A binder for this site had to cover hydrophobic side chains while accommodating the lysines and arginines around them, whose charged tips are costly to bury without a partner. The target was an HTH arsR-type domain-containing protein from unclassified Candidatus Saccharibacteria, and the starting design was a helical minibinder of 67 residues. All structures and binding effects described here were computed, not measured.

Target sequence: MMNVRQVEKIVKGFANRRRIQILMIIENNPGITLYEIAQKAKIRFRNASEHTRKLAEAELIVKKYKAQTVEHRLTDRGRKALKFCRIIE

Starting binder: DDDGADEAARRSPMGRLLRWLFAKHLAGIVVTTAEAFRQMRRISPDGARRNPSAIRSIMRKLRKAAQ

Predicted complex (target, then binder):
């Protein structure tokens, strides 16, 4: 019989813990840059770059290219993904 | 990050059910508890019998949020 802890591990595996953290950061800071994401998530820049690339590939975020930087925002799918995770947590 | 553990969890019967429930959530489709158990039986014939309280807990939370 699966307990609450096992369900929590499956949910975290489903939506990778770091990617959920980064989605929350972007939700609270629309237009945030990759450097700021890395600082707020307390991860290396290269790891933040890989996670945001995967989030964009899943259409959970959009990258908006500016002259000197890339801004990150949630899509509707990204907002719904966070809502789902909060409901079943 | 622990991609290996994430992959194993995604392949598990409960992980597959959660992904199916997530797809329904994105589509705005309300799923009943009976439907969730039927889907789990399709994913894993024994899975619904092994995890009934976990499935019920998830569905209770989803129903509460839909009010």
């Amino acid at each position: 019989m699966m307990n609450v802890r096992q369900v929590e591990k499956i949910v975290k595996g489903f939506a990778n813990r770091r990617r959920i953290q980064i989605l929350m950061i972007i939700e609270n800071n629309p237009g945030i840059t990759l450097y700021e994401i890395a600082q707020k998530a307390k991860i290396r820049f290269r790891n933040a770059s890989e996670h945001t690339r995967k989030l964009a590939e899943a259409e959970l975020i959009v990258k908006k290219y500016k002259a000197q930087t890339v801004e990150h925002r949630l899509t509707d799918r990204g907002r719904k993904a966070l809502k789902f995770c909060r409901i079943i947590e | 990050d622990d991609d290996g553990a994430d992959e194993a969890a995604r392949r598990s019967p409960m992980g597959r059910l959660l992904r199916w429930l997530f797809a329904k959530h994105l589509a705005g489709i309300v799923v009943t508890t009976a439907e969730a158990f039927r889907q789990m039986r399709r994913i894993s014939p024994d899975g619904a019998r092994r995890n009934p309280s976990a499935i019920r807990s998830i569905m209770r939370k989803l129903r509460k949020a839909a009010q």

Each variant was made from the parent sequence, meaning the best design up to that point, and compared with it. Mutations always refer to the binder.

## Variant 1

The D1Q, M14F, N51W and A65L variant was dropped, with weaker predicted binding. In helix 5, L65 reached the target's K83 as well as I87, but position 14 in helix 2 lost the target's M2 and I10. The binder shifted, and its D6 gave up a hydrogen bond to target N16. These losses may have outweighed the leucine's extra reach.

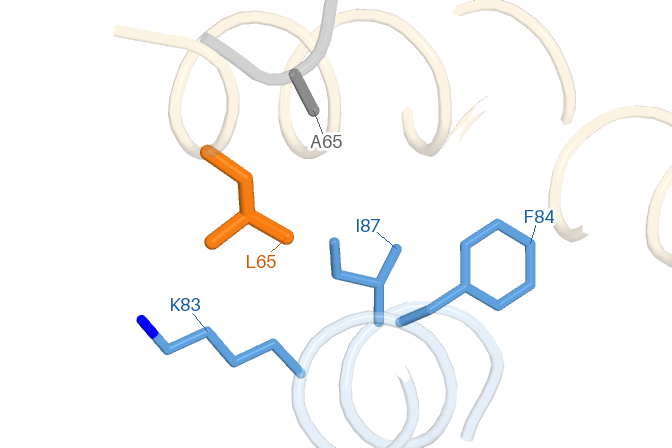
A65L, with the old side chain in gray, the new one in orange and target residues K83, F84 and I87 in blue. Each close-up shows one of several predicted models, with close polar atoms joined by dashes; the text goes by what most predictions agree on, which may be fewer bonds.

## Variant 2

With H25F, predicted binding improved, and this became the parent sequence. The histidine in helix 2 had rested against the target's K80 and F84 and hydrogen-bonded to the K80 backbone. Phenylalanine gave up that bond but, in a shifted pose, also covered target K83 and I87. A larger, nonpolar ring probably suited this surface, where even the lysines offer hydrocarbon stems.

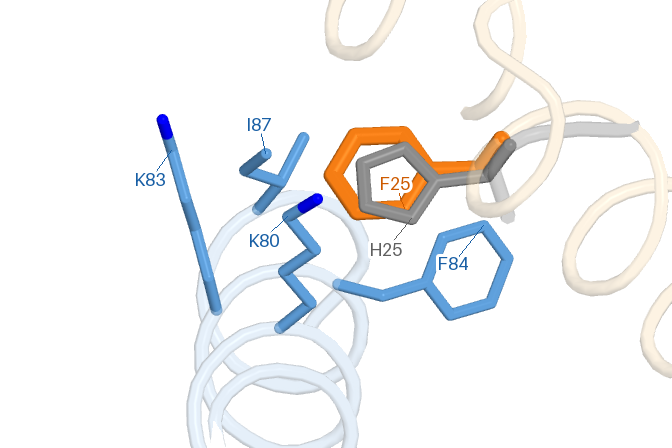
H25F beside target residues K80, K83, F84 and I87.

## Variant 3

The D1H, D6V, L21Y and A65V variant was predicted to bind far less strongly, and could not be placed reliably on the target. Valine could not supply D6's side-chain hydrogen bond to target N16, while the mutations at 21 and 65 added bulk beside target F84 and I87. No single cause could be separated out.

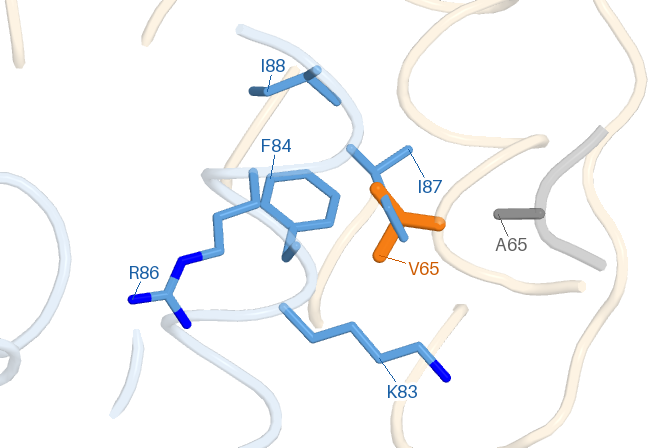
A65V with target residues K83, F84, R86, I87 and I88.

## Variant 4

R19E, L21F, F25A and L62I versus the parent sequence gave a large predicted advantage to the parent. No dependable complex emerged. Alanine removed the ring that had covered the target's F84 and I87, two other side chains touching F84 changed shape, and position 19 reversed its charge beside target V11 and A15. Any of these could have contributed.

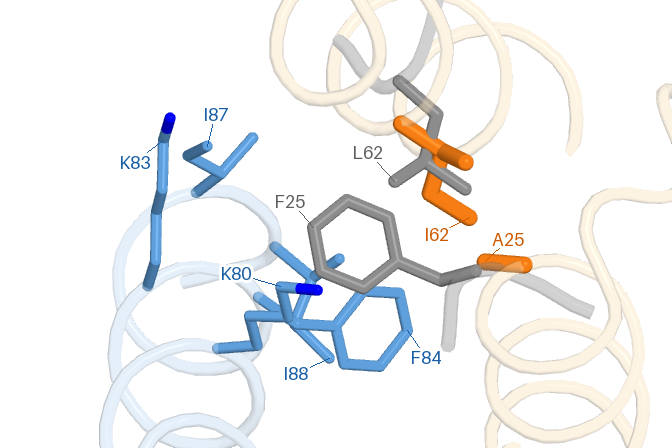
L62I and F25A with target residues K80, K83, F84, I87 and I88.

## Variant 5

The D1L, D3E, L26F and K61I mutant looked like a large step backward in predicted binding, and its placement was uncertain. The binder's K61 had lain along target I87 and I88 while hydrogen-bonding to the E89 backbone, a double role that isoleucine cannot fill. Phenylalanine may also have crowded the space that L26 had occupied beside target M2, I10 and K80.

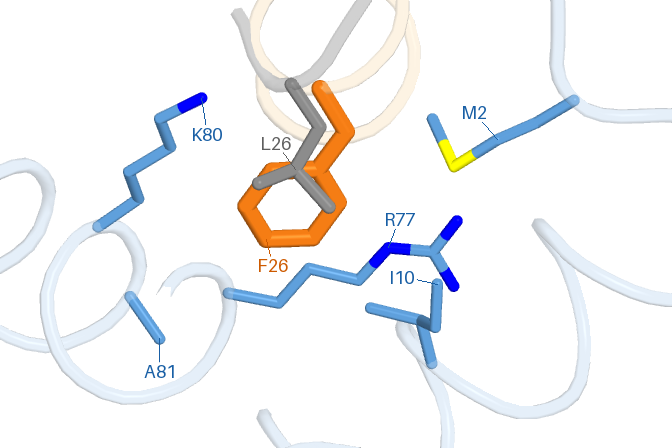
L26F with target residues M2, I10, R77, K80 and A81.

## Variant 6

When D1Q and L62H were introduced, computed affinity fell sharply, leaving no credible bound arrangement. The binder's D1 had only grazed target N47, whereas L62 in helix 5 had nestled against target F84, I87 and I88. Placing a polar histidine in that hydrophobic cluster was the likelier cause, although it was not tested alone.

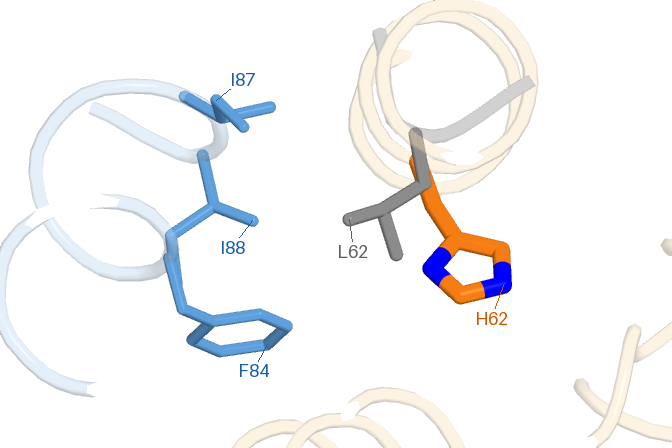
L62H beside target residues F84, I87 and I88.

## Variant 7

The D6G and E7D variant brought no real gain or loss in predicted binding, so the parent sequence stayed. Glycine removed a hydrogen bond from helix 1 to target N16, and position 7 had no lasting contact before or after. That bond apparently contributed little at this stage, as often happens when water competes for the same groups.

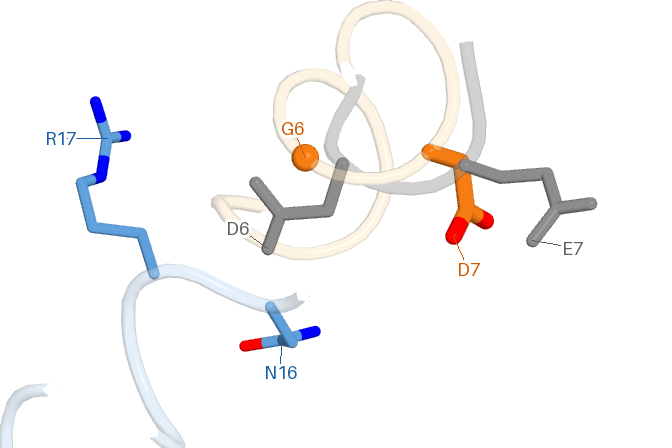
D6G and E7D with target residues N16 and R17.

## Variant 8

With L18A and L26K, predicted binding weakened greatly, and the binder had no well-defined position. In helix 2, L18 had touched target I88, and L26 had met target M2, I10 and K80. Shortening one leucine probably cost hydrophobic contact, while replacing the other may have put a positive charge too near the target's lysine.

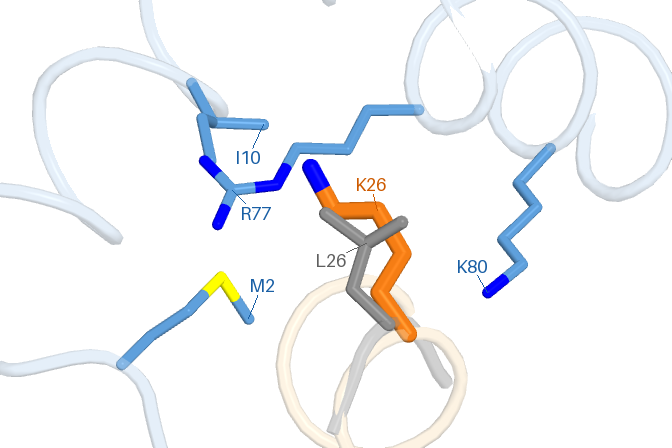
L26K with target residues M2, I10, R77 and K80.

## Variant 9

The D1L and A65F variant was expected to bind less strongly and was set aside. Position 1 lost a faint contact with target N47, while F65 kept target I87 and added K83, much as leucine had in variant 1. The contacts did not explain the decline, a reminder that touching more of the target is no guarantee of a better fit.

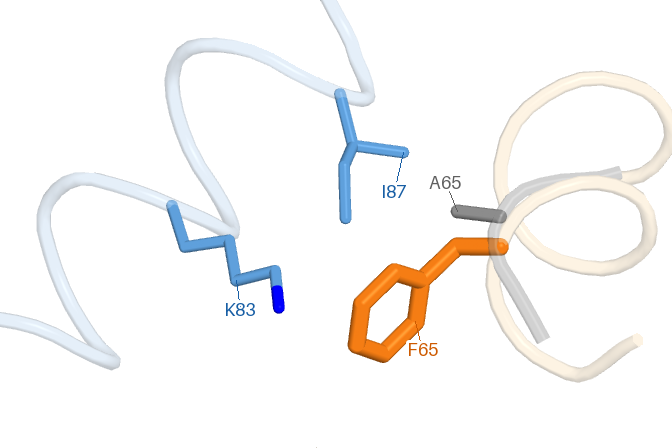
A65F beside target residues K83 and I87.

## Variant 10

A23M versus the parent sequence was roughly a tie in predicted binding, and the parent was retained. Alanine in helix 2 had skimmed target V7 and V11, and methionine found no stable partner. Meanwhile, the binder's L18 traded target I88 for I10. With nothing to rest against, the added hydrophobic bulk apparently offered little.

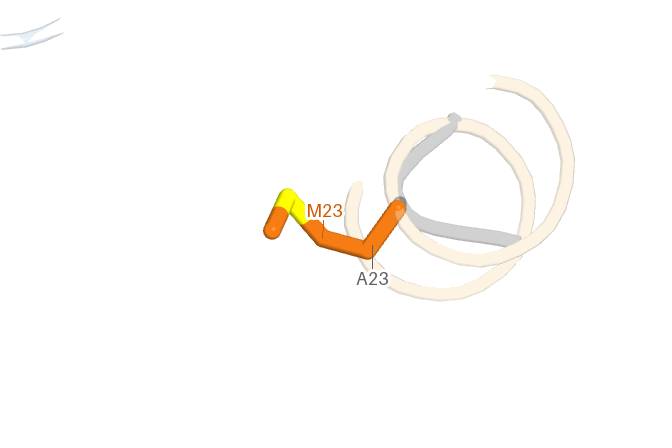
A23M, with no target residue close enough to be drawn.

## Variant 11

The F22L and A23N mutant looked like an improvement in predicted binding and became the parent sequence. Leucine kept the ring's contacts with target F14, A81 and F84 but lost I10. Position 23 now brushed target R77, a plausible partner for a polar amide, and the binder's L26 gained target A81. Neither mutation could be credited alone.

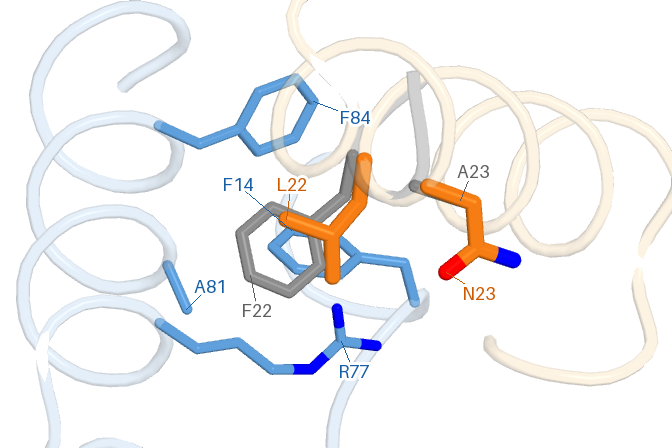
F22L and A23N with target residues F14, R77, A81 and F84.

## Variant 12

When the binder was modified by L62V, its computed affinity fell, and leucine was kept. The shorter valine only just reached target F84, I87 and I88, against which leucine had sat closely. The pose shifted, and the binder's I58 also lost target I88. This suggested that position 62 needed length as well as hydrophobicity.

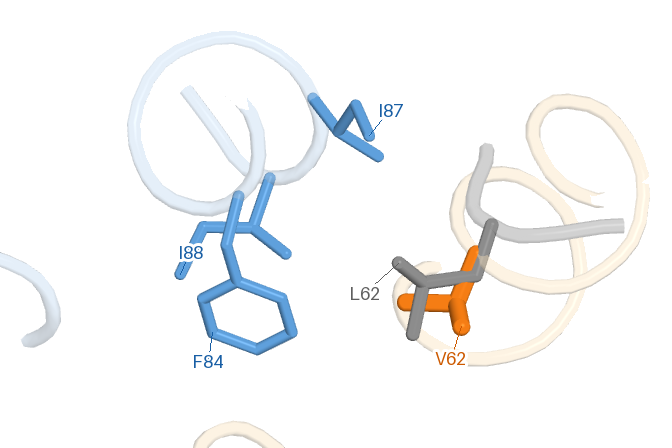
L62V beside target residues F84, I87 and I88.

## Variant 13

The F25M variant was discarded, with far weaker predicted binding. Methionine retained target K80 and F84 but lost K83 and I87, the very contacts that phenylalanine had added in variant 2. A broad, rigid ring seemed to span this face of the target helix better than a narrow, flexible chain.

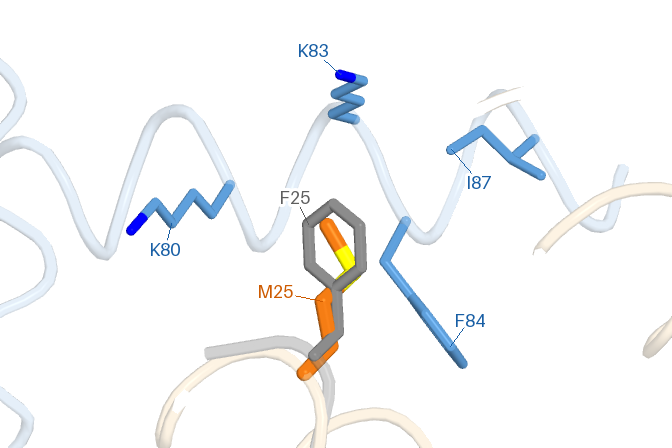
F25M beside target residues K80, K83, F84 and I87.

## Variant 14

With D2A, D6E, F25E and L26D, predicted binding weakened severely, and no trustworthy pose was found. D2A removed a salt bridge to target R17, and two hydrophobic residues of helix 2 became acids. Despite the nearby lysines, exchanging the ring for a charge against target F84 and I87 was probably costly.

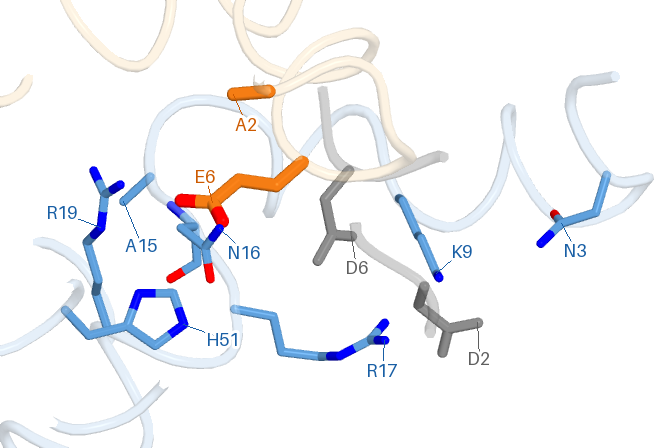
D6E and D2A with target residues including N16, R17, R19 and H51.

## Variant 15

The R10M and L26E variant was predicted to bind less strongly and was not carried forward. In helix 1, methionine kept target A15 and gained V11 but lost G13 and F14. Glutamate formed a salt bridge with target R77 while giving up K80 and A81. The binder shifted, and its D6 lost a salt bridge to target R17, so the new ion pair may not have repaid the losses.

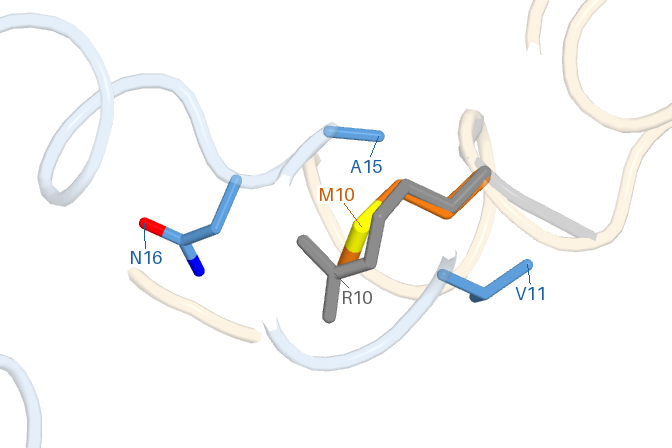
R10M with target residues V11, A15 and N16.

## Variant 16

R10M, L22F, L26E and A54E versus the parent sequence gave the predicted advantage to the variant, which was kept. M10 lay against target A15 and N16. The restored F22 added target R77 and K80 to leucine's contacts, and E26 paired with target R77 while also making a backbone hydrogen bond with K80. The binder's D3 and D6 gained hydrogen bonds to target N16 and the R17 backbone, respectively.

Only L22F and A54E distinguished this from variant 15. Since E54 merely grazed target V11, the ring was the more visible explanation, but extra negative charge near a basic surface could also have helped.

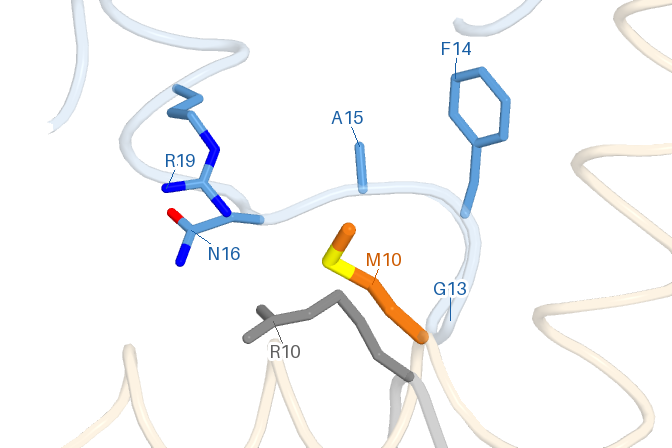
R10M with target residues G13, F14, A15, N16 and R19.

## The resulting design

Variant 16 was the best design overall, with far better predicted binding than the start. It carried R10M, A23N, H25F, L26E and A54E, while position 22 had returned to phenylalanine.

Final binder: DDDGADEAAMRSPMGRLLRWLFNKFEAGIVVTTAEAFRQMRRISPDGARRNPSEIRSIMRKLRKAAQ

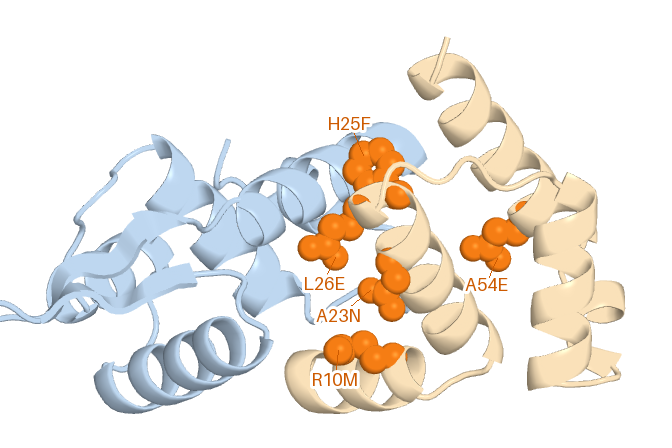
The whole final complex, with the target in pale blue, the binder in pale orange and the side chains that differ from the start as orange spheres.

The predictions favored a hydrophobic core, formed by binder helices 2 and 5, over the target's F14, F84, I87 and I88. Single mutations gave the clearest preferences: phenylalanine over histidine or methionine at 25, and leucine over the shorter valine at 62. The binder's L18, L21, I58 and K61 extended this surface, and position 22 accepted leucine or phenylalanine, depending on the accompanying mutations.

Around that core, the favored design offered polar partners: N23 and E26 for target R77, and the acids of helix 1 for target N16, R17 and R19. These preferences were less certain, since D6 was dispensable at one stage and E26 appeared in both a worse and a better variant.

The predictions argued against shrinking core side chains or placing polar groups against target F84 and I87. They also leaned toward a small residue at binder position 65, where every enlargement, though never tested alone, came with weaker predicted binding.